Changes to a minibinder against a DUF3859 domain-containing protein

The target is a DUF3859 domain-containing protein from the PVC group.

Target sequence: MKPIFQSLVVFRIFFSALFSLQAADENARFAKFEKDMSGVKLVGLFTIDGREGAPTKEEYTILSVKKIGKGDLFLFRARVKYGKTDITLPMPLPIKWAGDTPVISMDNLSIPGLGTFSAHVVIDGDKYAGTWKHGKVGGHLFGNISRIKIKEKKQSQEKPE

Starting binder sequence: SPGEAAALVIDVFRQAGPKQLDFSFMILKGLLRRANRENGDNPIFRRAIRRLEALYRERKAQQ

All structures and outcomes here are computed predictions, not measurements, and real binding may differ.

What happens when the binder's arginine 34, in its second helix, is changed to alanine?

Prediction: Computed binding goes down, so the starting binder remains the parent sequence, the best so far and the basis for the next mutant. Arg34 forms a salt bridge with the target's Asp72 and rests against Leu73. Alanine is uncharged and probably too short to reach either.

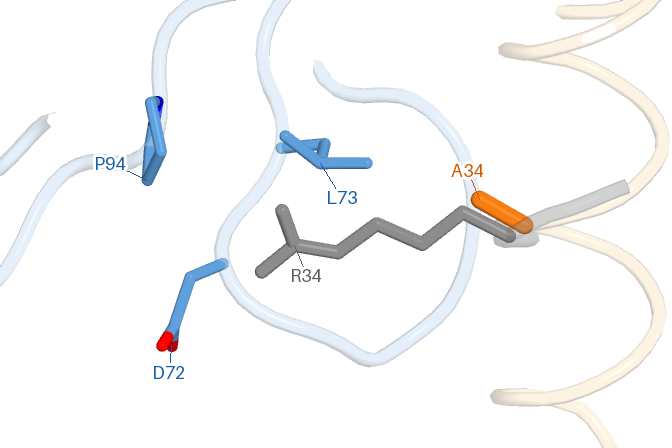
Arginine 34 to alanine, with the old side chain in gray, the new one in orange, and target residues Asp72, Leu73 and Pro94 in blue. Each close-up shows one of several predicted models, with close polar atoms joined by dashes; some don't hold up in repeat predictions, and the text doesn't count them.

How does the binder fare with valine 12 to tryptophan and glutamine 20 to lysine?

Prediction: It comes out behind, and neither change is kept. Val12, in the first helix, touches the target's Arg77, while Gln20, in the loop that follows, lies against target Ile87 and Leu89. The mutant cannot be placed reliably on the target. A bulky ring or a charge beside nonpolar residues could each be responsible.

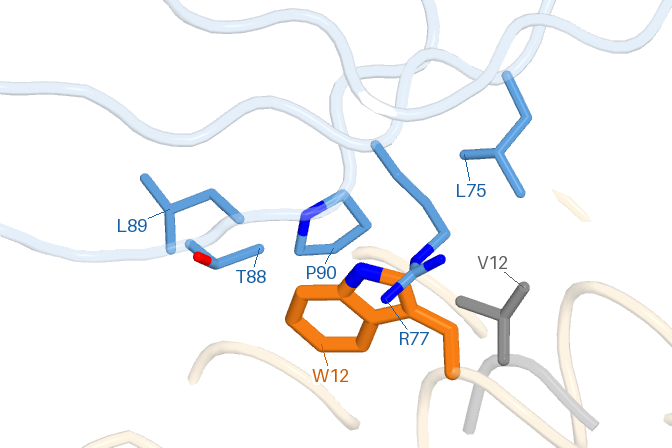
Valine 12 to tryptophan near target Leu75, Arg77, Leu89 and Pro90.

What about valine 12 to aspartate together with arginine 34 to asparagine?

Prediction: This mutant is expected to be a weaker binder and is set aside. Its position on the target is uncertain. Aspartate might pair with the target's Arg77, which Val12 touches, but may be too short. Asparagine probably cannot replace Arg34 against target Asp72 and Leu73.

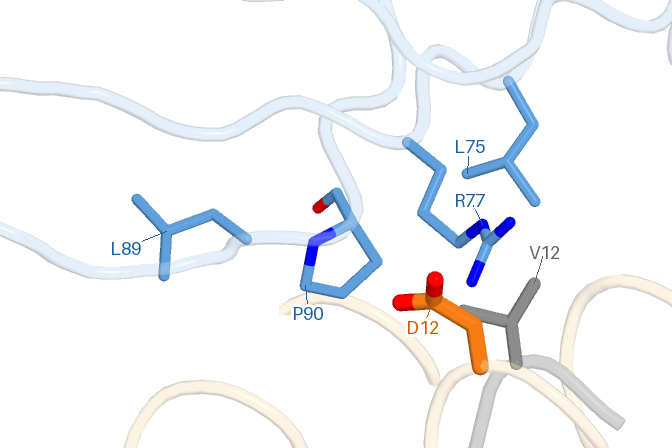
Valine 12 to aspartate near target Leu75, Arg77, Leu89 and Pro90.

What follows from leucine 31 to histidine and arginine 34 to proline, both in the second helix?

Prediction: Computed binding falls steeply, and the parent sequence stands. Leu31 sits in a nonpolar patch formed by the target's Ile68, Leu73, Leu75 and Pro92, which probably suits polar histidine poorly. Proline removes the salt bridge to target Asp72 and tends to break helices. No dependable complex emerges to tell these effects apart.

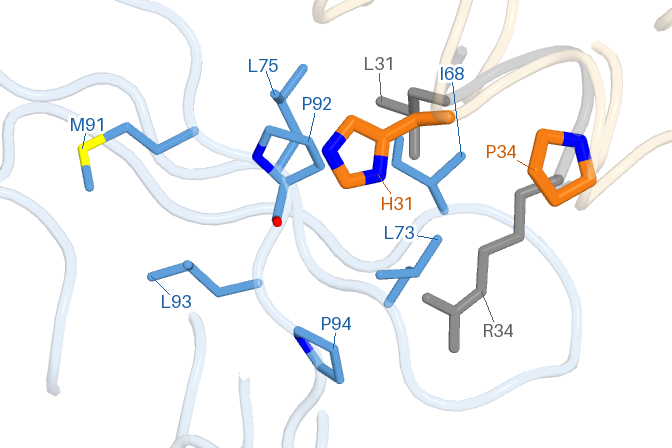
Leucine 31 to histidine and arginine 34 to proline, overlaid on the parent's pose near target Ile68, Leu73, Leu75 and Pro92.

What is the effect of glycine 17 to proline, in the loop, with phenylalanine 23 to threonine, in the second helix?

Prediction: The mutant comes out ahead and becomes the parent sequence. Gly17 has no consistent partner, whereas Pro17 grazes the target's Thr88. Phe23 spans target Leu89, Pro90 and Ile111, but Thr23 keeps only Leu89, and the binder's Met26 also loses Ile111. This smaller footprint does not explain the gain. Proline may stiffen the loop, though neither change is tested alone.

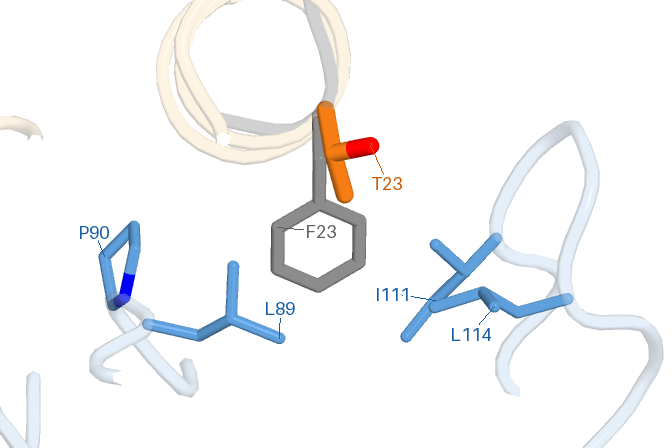
Phenylalanine 23 to threonine near target Leu89, Pro90, Ile111 and Leu114.

Does asparagine 39 to aspartate, further along the second helix, make a difference?

Prediction: Computed binding goes up, and the change is carried forward. Asn39 lies against Gly69 and Lys70 in a target loop, while Asp39 touches only Lys70. The two side chains are nearly the same shape, so attraction between the new negative charge and the lysine is the likely reason.

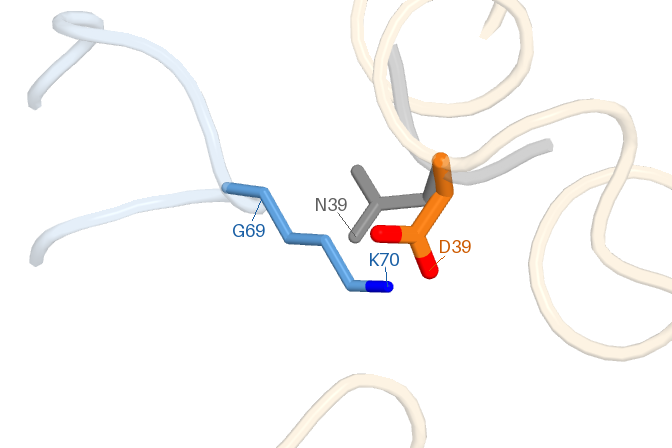
Asparagine 39 to aspartate beside target Gly69 and Lys70.

What if leucine 28, within the second helix, is changed to proline?

Prediction: A much weaker binder is expected, and Leu28 stays. It makes nonpolar contact with the target's Leu75 and Pro90, whereas the mutant finds no convincing placement. Proline has less reach and lacks the backbone hydrogen that a helix needs, so it probably disturbs both the contact and the helix.

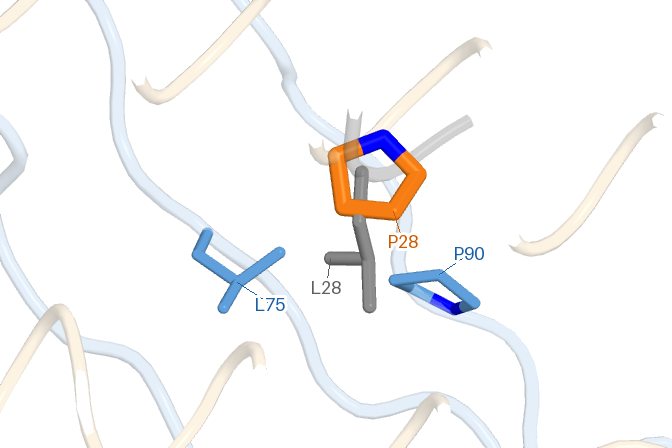
Leucine 28 to proline near target Leu75 and Pro90.

How do leucine 8 to isoleucine, in the first helix, and arginine 34 to isoleucine work together?

Prediction: This mutant is expected to be a stronger binder and takes over as the parent sequence. Ile8 keeps leucine's contact with the target's Lys66 and adds Ile68. Ile34 gives up the salt bridge to target Asp72 but stays against Leu73. Elsewhere, the binder's Val9, Val12 and Pro17 settle against target Ile68, Leu75 and Thr88, respectively. Its Glu38 no longer sits near the like-charged Asp72, and its Asp39 stops pressing against Lys70. Closer nonpolar contact may outweigh the lost bridge, but neither change can be credited alone.

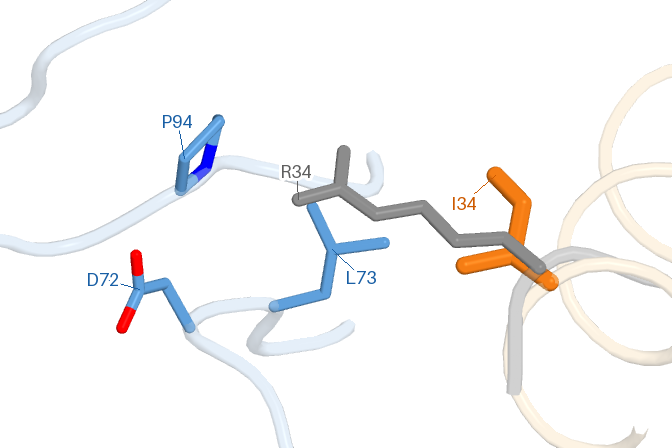
Arginine 34 to isoleucine near target Asp72, Leu73 and Pro94.

What comes of isoleucine 8 to aspartate with valine 12 to tyrosine?

Prediction: The mutant comes out far behind and is dropped. Asp8 loses the target's Ile68 and only brushes Lys66. Tyr12 trades valine's contact with target Leu75 for Arg77, Pro90 and a hydrogen bond to the Leu89 backbone. The binder's Val9 and Leu31 also part from target Ile68 and Pro92, respectively, suggesting that the new contacts cannot make up for a disturbed nonpolar fit.

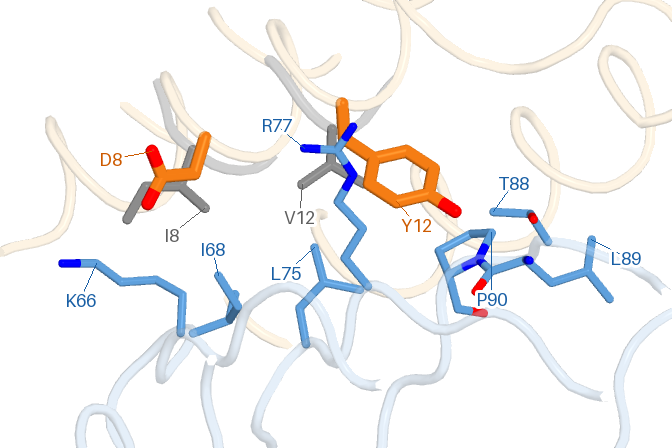
Valine 12 to tyrosine and isoleucine 8 to aspartate near target Lys66, Ile68, Arg77, Leu89 and Pro90.

What happens if aspartate 39 is changed back to asparagine?

Prediction: Computed binding goes down sharply, so Asp39 is retained. In the parent sequence it now forms a salt bridge with the target's Lys70, while neutral Asn39 only skims Gly69 and Lys70. The binder's Val9 also loses target Ile68. Both directions of this swap point to the value of the negative charge.

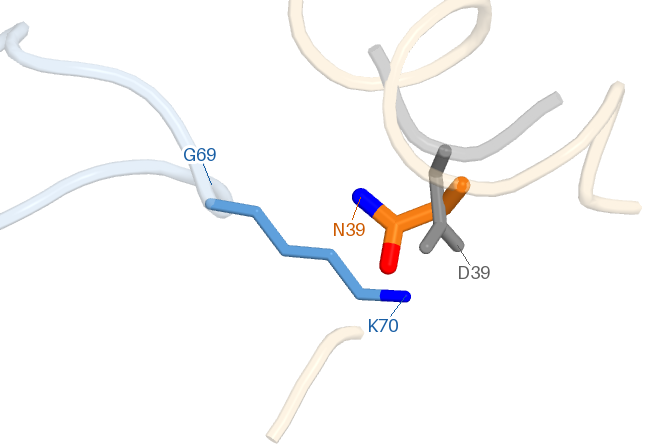
Aspartate 39 to asparagine beside target Gly69 and Lys70.

What does glutamate 4 to arginine, early in the first helix, do?

Prediction: The mutant comes out ahead, and Arg4 joins the parent sequence. Neither side chain makes lasting contact with the target, so contacts do not explain the result. Reversing the charge might act at longer range or within the binder itself.

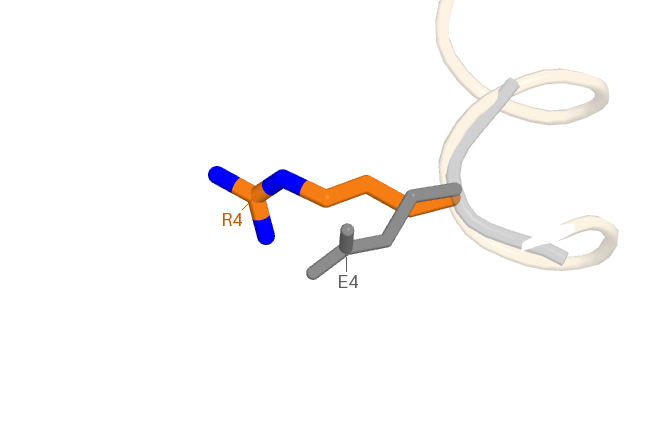
Glutamate 4 to arginine, with no target residue close enough to be drawn.

How does the binder respond to leucine 31 to phenylalanine and glutamate 38 to glycine, both in the second helix?

Prediction: It is expected to bind much more weakly, and both changes are discarded. Phe31 keeps the target's Ile68 and Leu73 but loses Leu75 and Pro92, as though a flat ring fits the patch less well. Gly38 gives up glutamate's hydrogen bonds to the backbone of target Lys70 and Gly71 and may loosen the helix. The binder's Val9 and Ile34 lose their nonpolar contacts too.

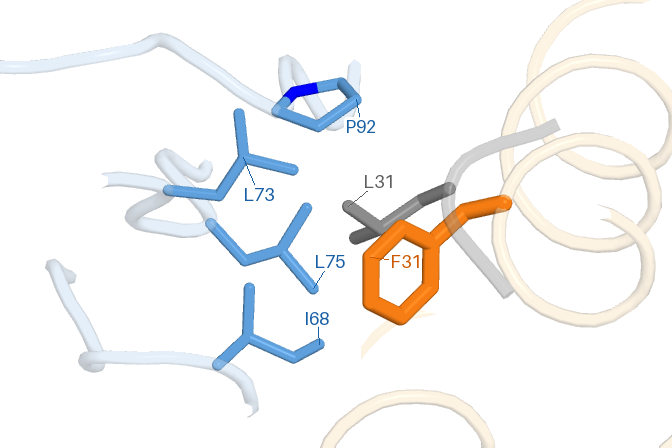
Leucine 31 to phenylalanine among target Ile68, Leu73, Leu75 and Pro92.

And leucine 31 to methionine with glutamate 38 to leucine?

Prediction: This pair lands far behind the parent sequence and is not kept. No trustworthy bound structure results. Flexible methionine may fill the patch around target Leu75 less snugly, and a leucine side chain cannot make Glu38's hydrogen bonds to the target loop. Since both positions again change together, the cause remains open.

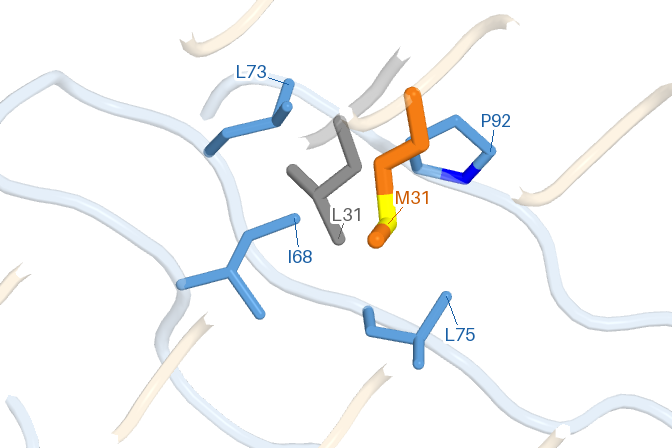
Leucine 31 to methionine among target Ile68, Leu73, Leu75 and Pro92.

What is the result of valine 9 to tryptophan, in the first helix?

Prediction: There is a large drop in computed binding, and Val9 stays. The small valine nestles against the target's Ile68. With tryptophan the binder has no clear bound position, plausibly because the ring is too large for the gap.

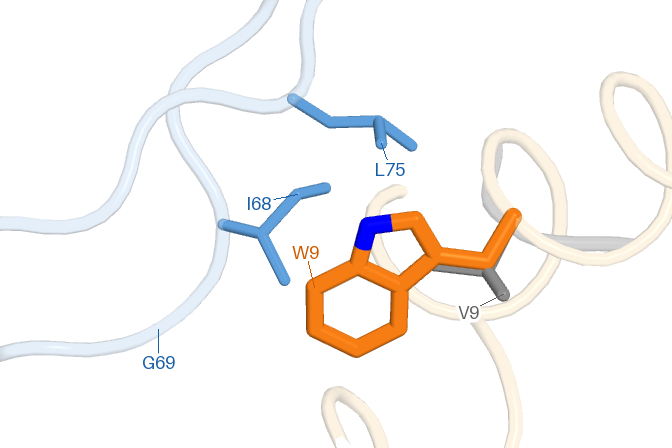
Valine 9 to tryptophan, overlaid on the parent's pose near target Ile68, Gly69 and Leu75.

Where does isoleucine 8 to valine leave the binder?

Prediction: Computed binding is about level, and the parent sequence keeps Ile8. The shorter Val8 still meets the target's Lys66 but misses Ile68. The binder's Asp39 gains close contact with target Lys70, while its Ile27 loses target Ile111. Reaching Ile68 from position 8 seems dispensable here.

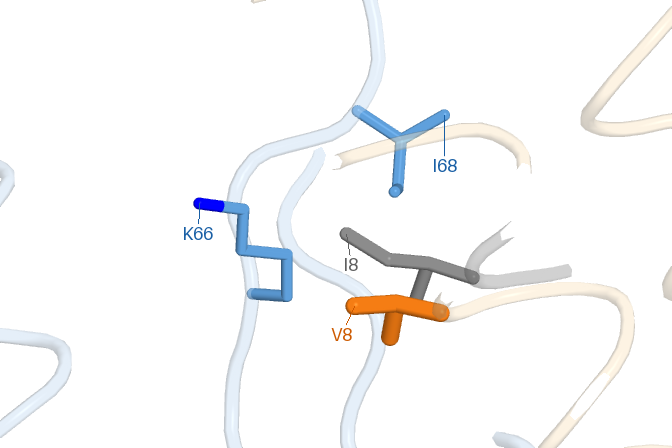
Isoleucine 8 to valine beside target Lys66 and Ile68.

What about isoleucine 34 back to arginine, with the neighbouring alanine 35 to leucine?

Prediction: Computed binding rises, making this mutant the parent sequence. Arg34 lies against the target's Leu73, as Ile34 does, without regaining its salt bridge. Ala35 scarcely reaches target Ile68 and Gly69, whereas Leu35 rests on Ile68. The binder's Gln15 gains target Arg77, while its Val9, Ile27 and Leu31 ease away from Ile68, Ile111 and Leu73, respectively. Leucine may fill spare room beside Ile68, although its effect is not isolated.

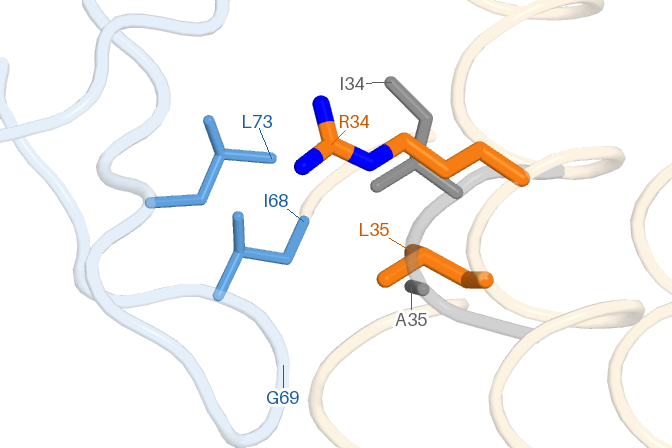
Alanine 35 to leucine and isoleucine 34 to arginine near target Ile68, Gly69 and Leu73.

How does valine 12 to glutamate compare?

Prediction: It roughly ties with the parent sequence, which keeps Val12. Glu12 preserves the contacts with the target's Leu75 and Arg77, adds Pro90 and forms a salt bridge with Arg77. The binder's Asp11 also pairs with target Lys66. The cost of drawing these charges out of water may cancel their attraction.

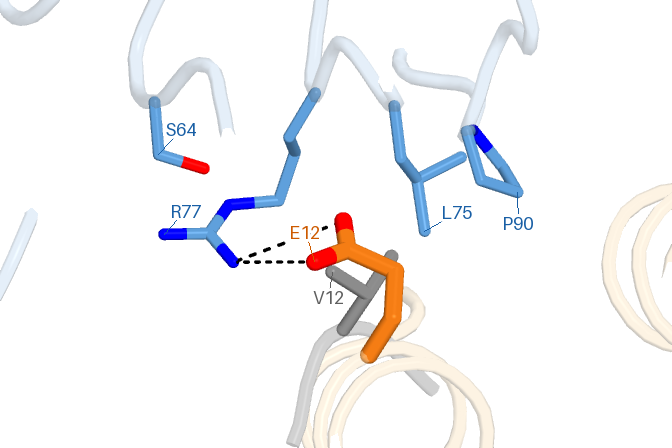
Valine 12 to glutamate near target Ser64, Leu75, Arg77 and Pro90.

What happens with valine 9 to glycine and leucine 28 to alanine?

Prediction: The mutant trails by a wide margin and is set aside. Gly9 loses valine's light touch on the target's Ile68 and Leu75, and Ala28 falls short of Leu75 and Pro90. The binder's Ala5, Gln15 and Pro17 lose contacts too, and gains such as a renewed bridge from Arg34 to target Asp72 do not compensate. The smaller side chains probably leave a hollow over Leu75.

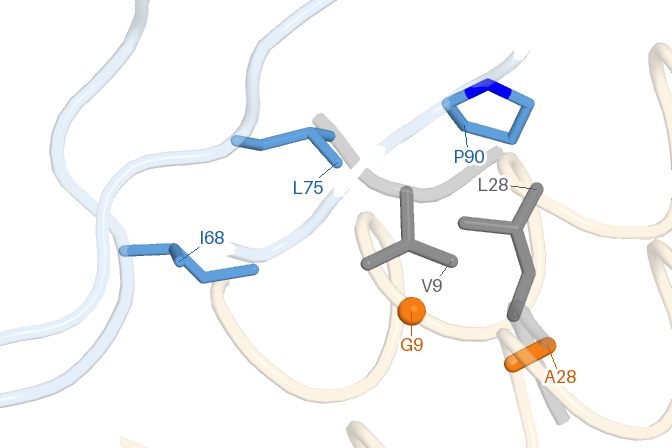
Leucine 28 to alanine and valine 9 to glycine near target Ile68, Leu75 and Pro90.

The best design overall carries Arg4, Ile8, Pro17, Thr23, Leu35 and Asp39, and comes out far ahead of the starting binder in the prediction.

Final binder sequence: SPGRAAAIVIDVFRQAPPKQLDTSFMILKGLLRRLNREDGDNPIFRRAIRRLEALYRERKAQQ

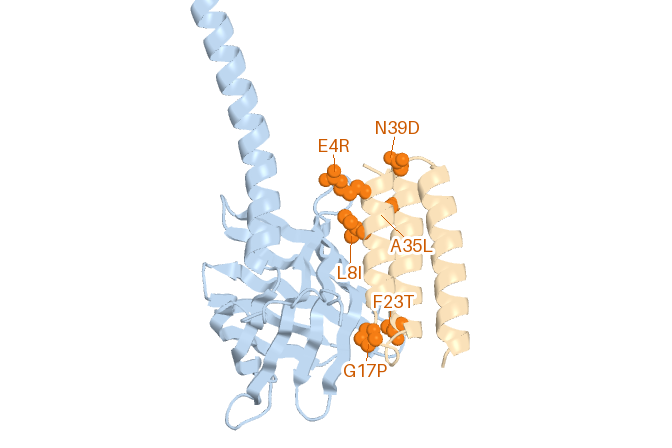
The whole final complex, with the target in pale blue, the binder in pale orange and the side chains that differ from the start as orange spheres.

What does this target want from a binder?

The predictions favor well-fitted nonpolar side chains over the target's strands and adjoining loops. In the confidently modelled final complex, the binder's Ile27, Leu28 and Leu31 cover target Leu75, Pro90 and Pro92, while its Ala5, Ile8 and Leu35 surround Ile68. Binder position 8 accepts isoleucine or valine, position 12 accepts valine or glutamate, and position 34 appears to need enough bulk to reach target Leu73.

At the edges, they favor aspartate at binder position 39, facing target Lys70, and arginine at position 4, which has no steady partner. Pro17 and Thr23 are favored as a pair near target Thr88 and Leu89. The binder's Leu31 and Glu38 are likewise best kept, though the evidence does not separate them.

The predictions argue against proline within the second helix, tryptophan at position 9 and shrinking positions 9 and 28 together. Mutants with aspartate at position 8 or a large ring at position 12 also fall behind, always alongside another change. Extra salt bridges do not reliably raise computed binding, so the nonpolar fit appears to come first.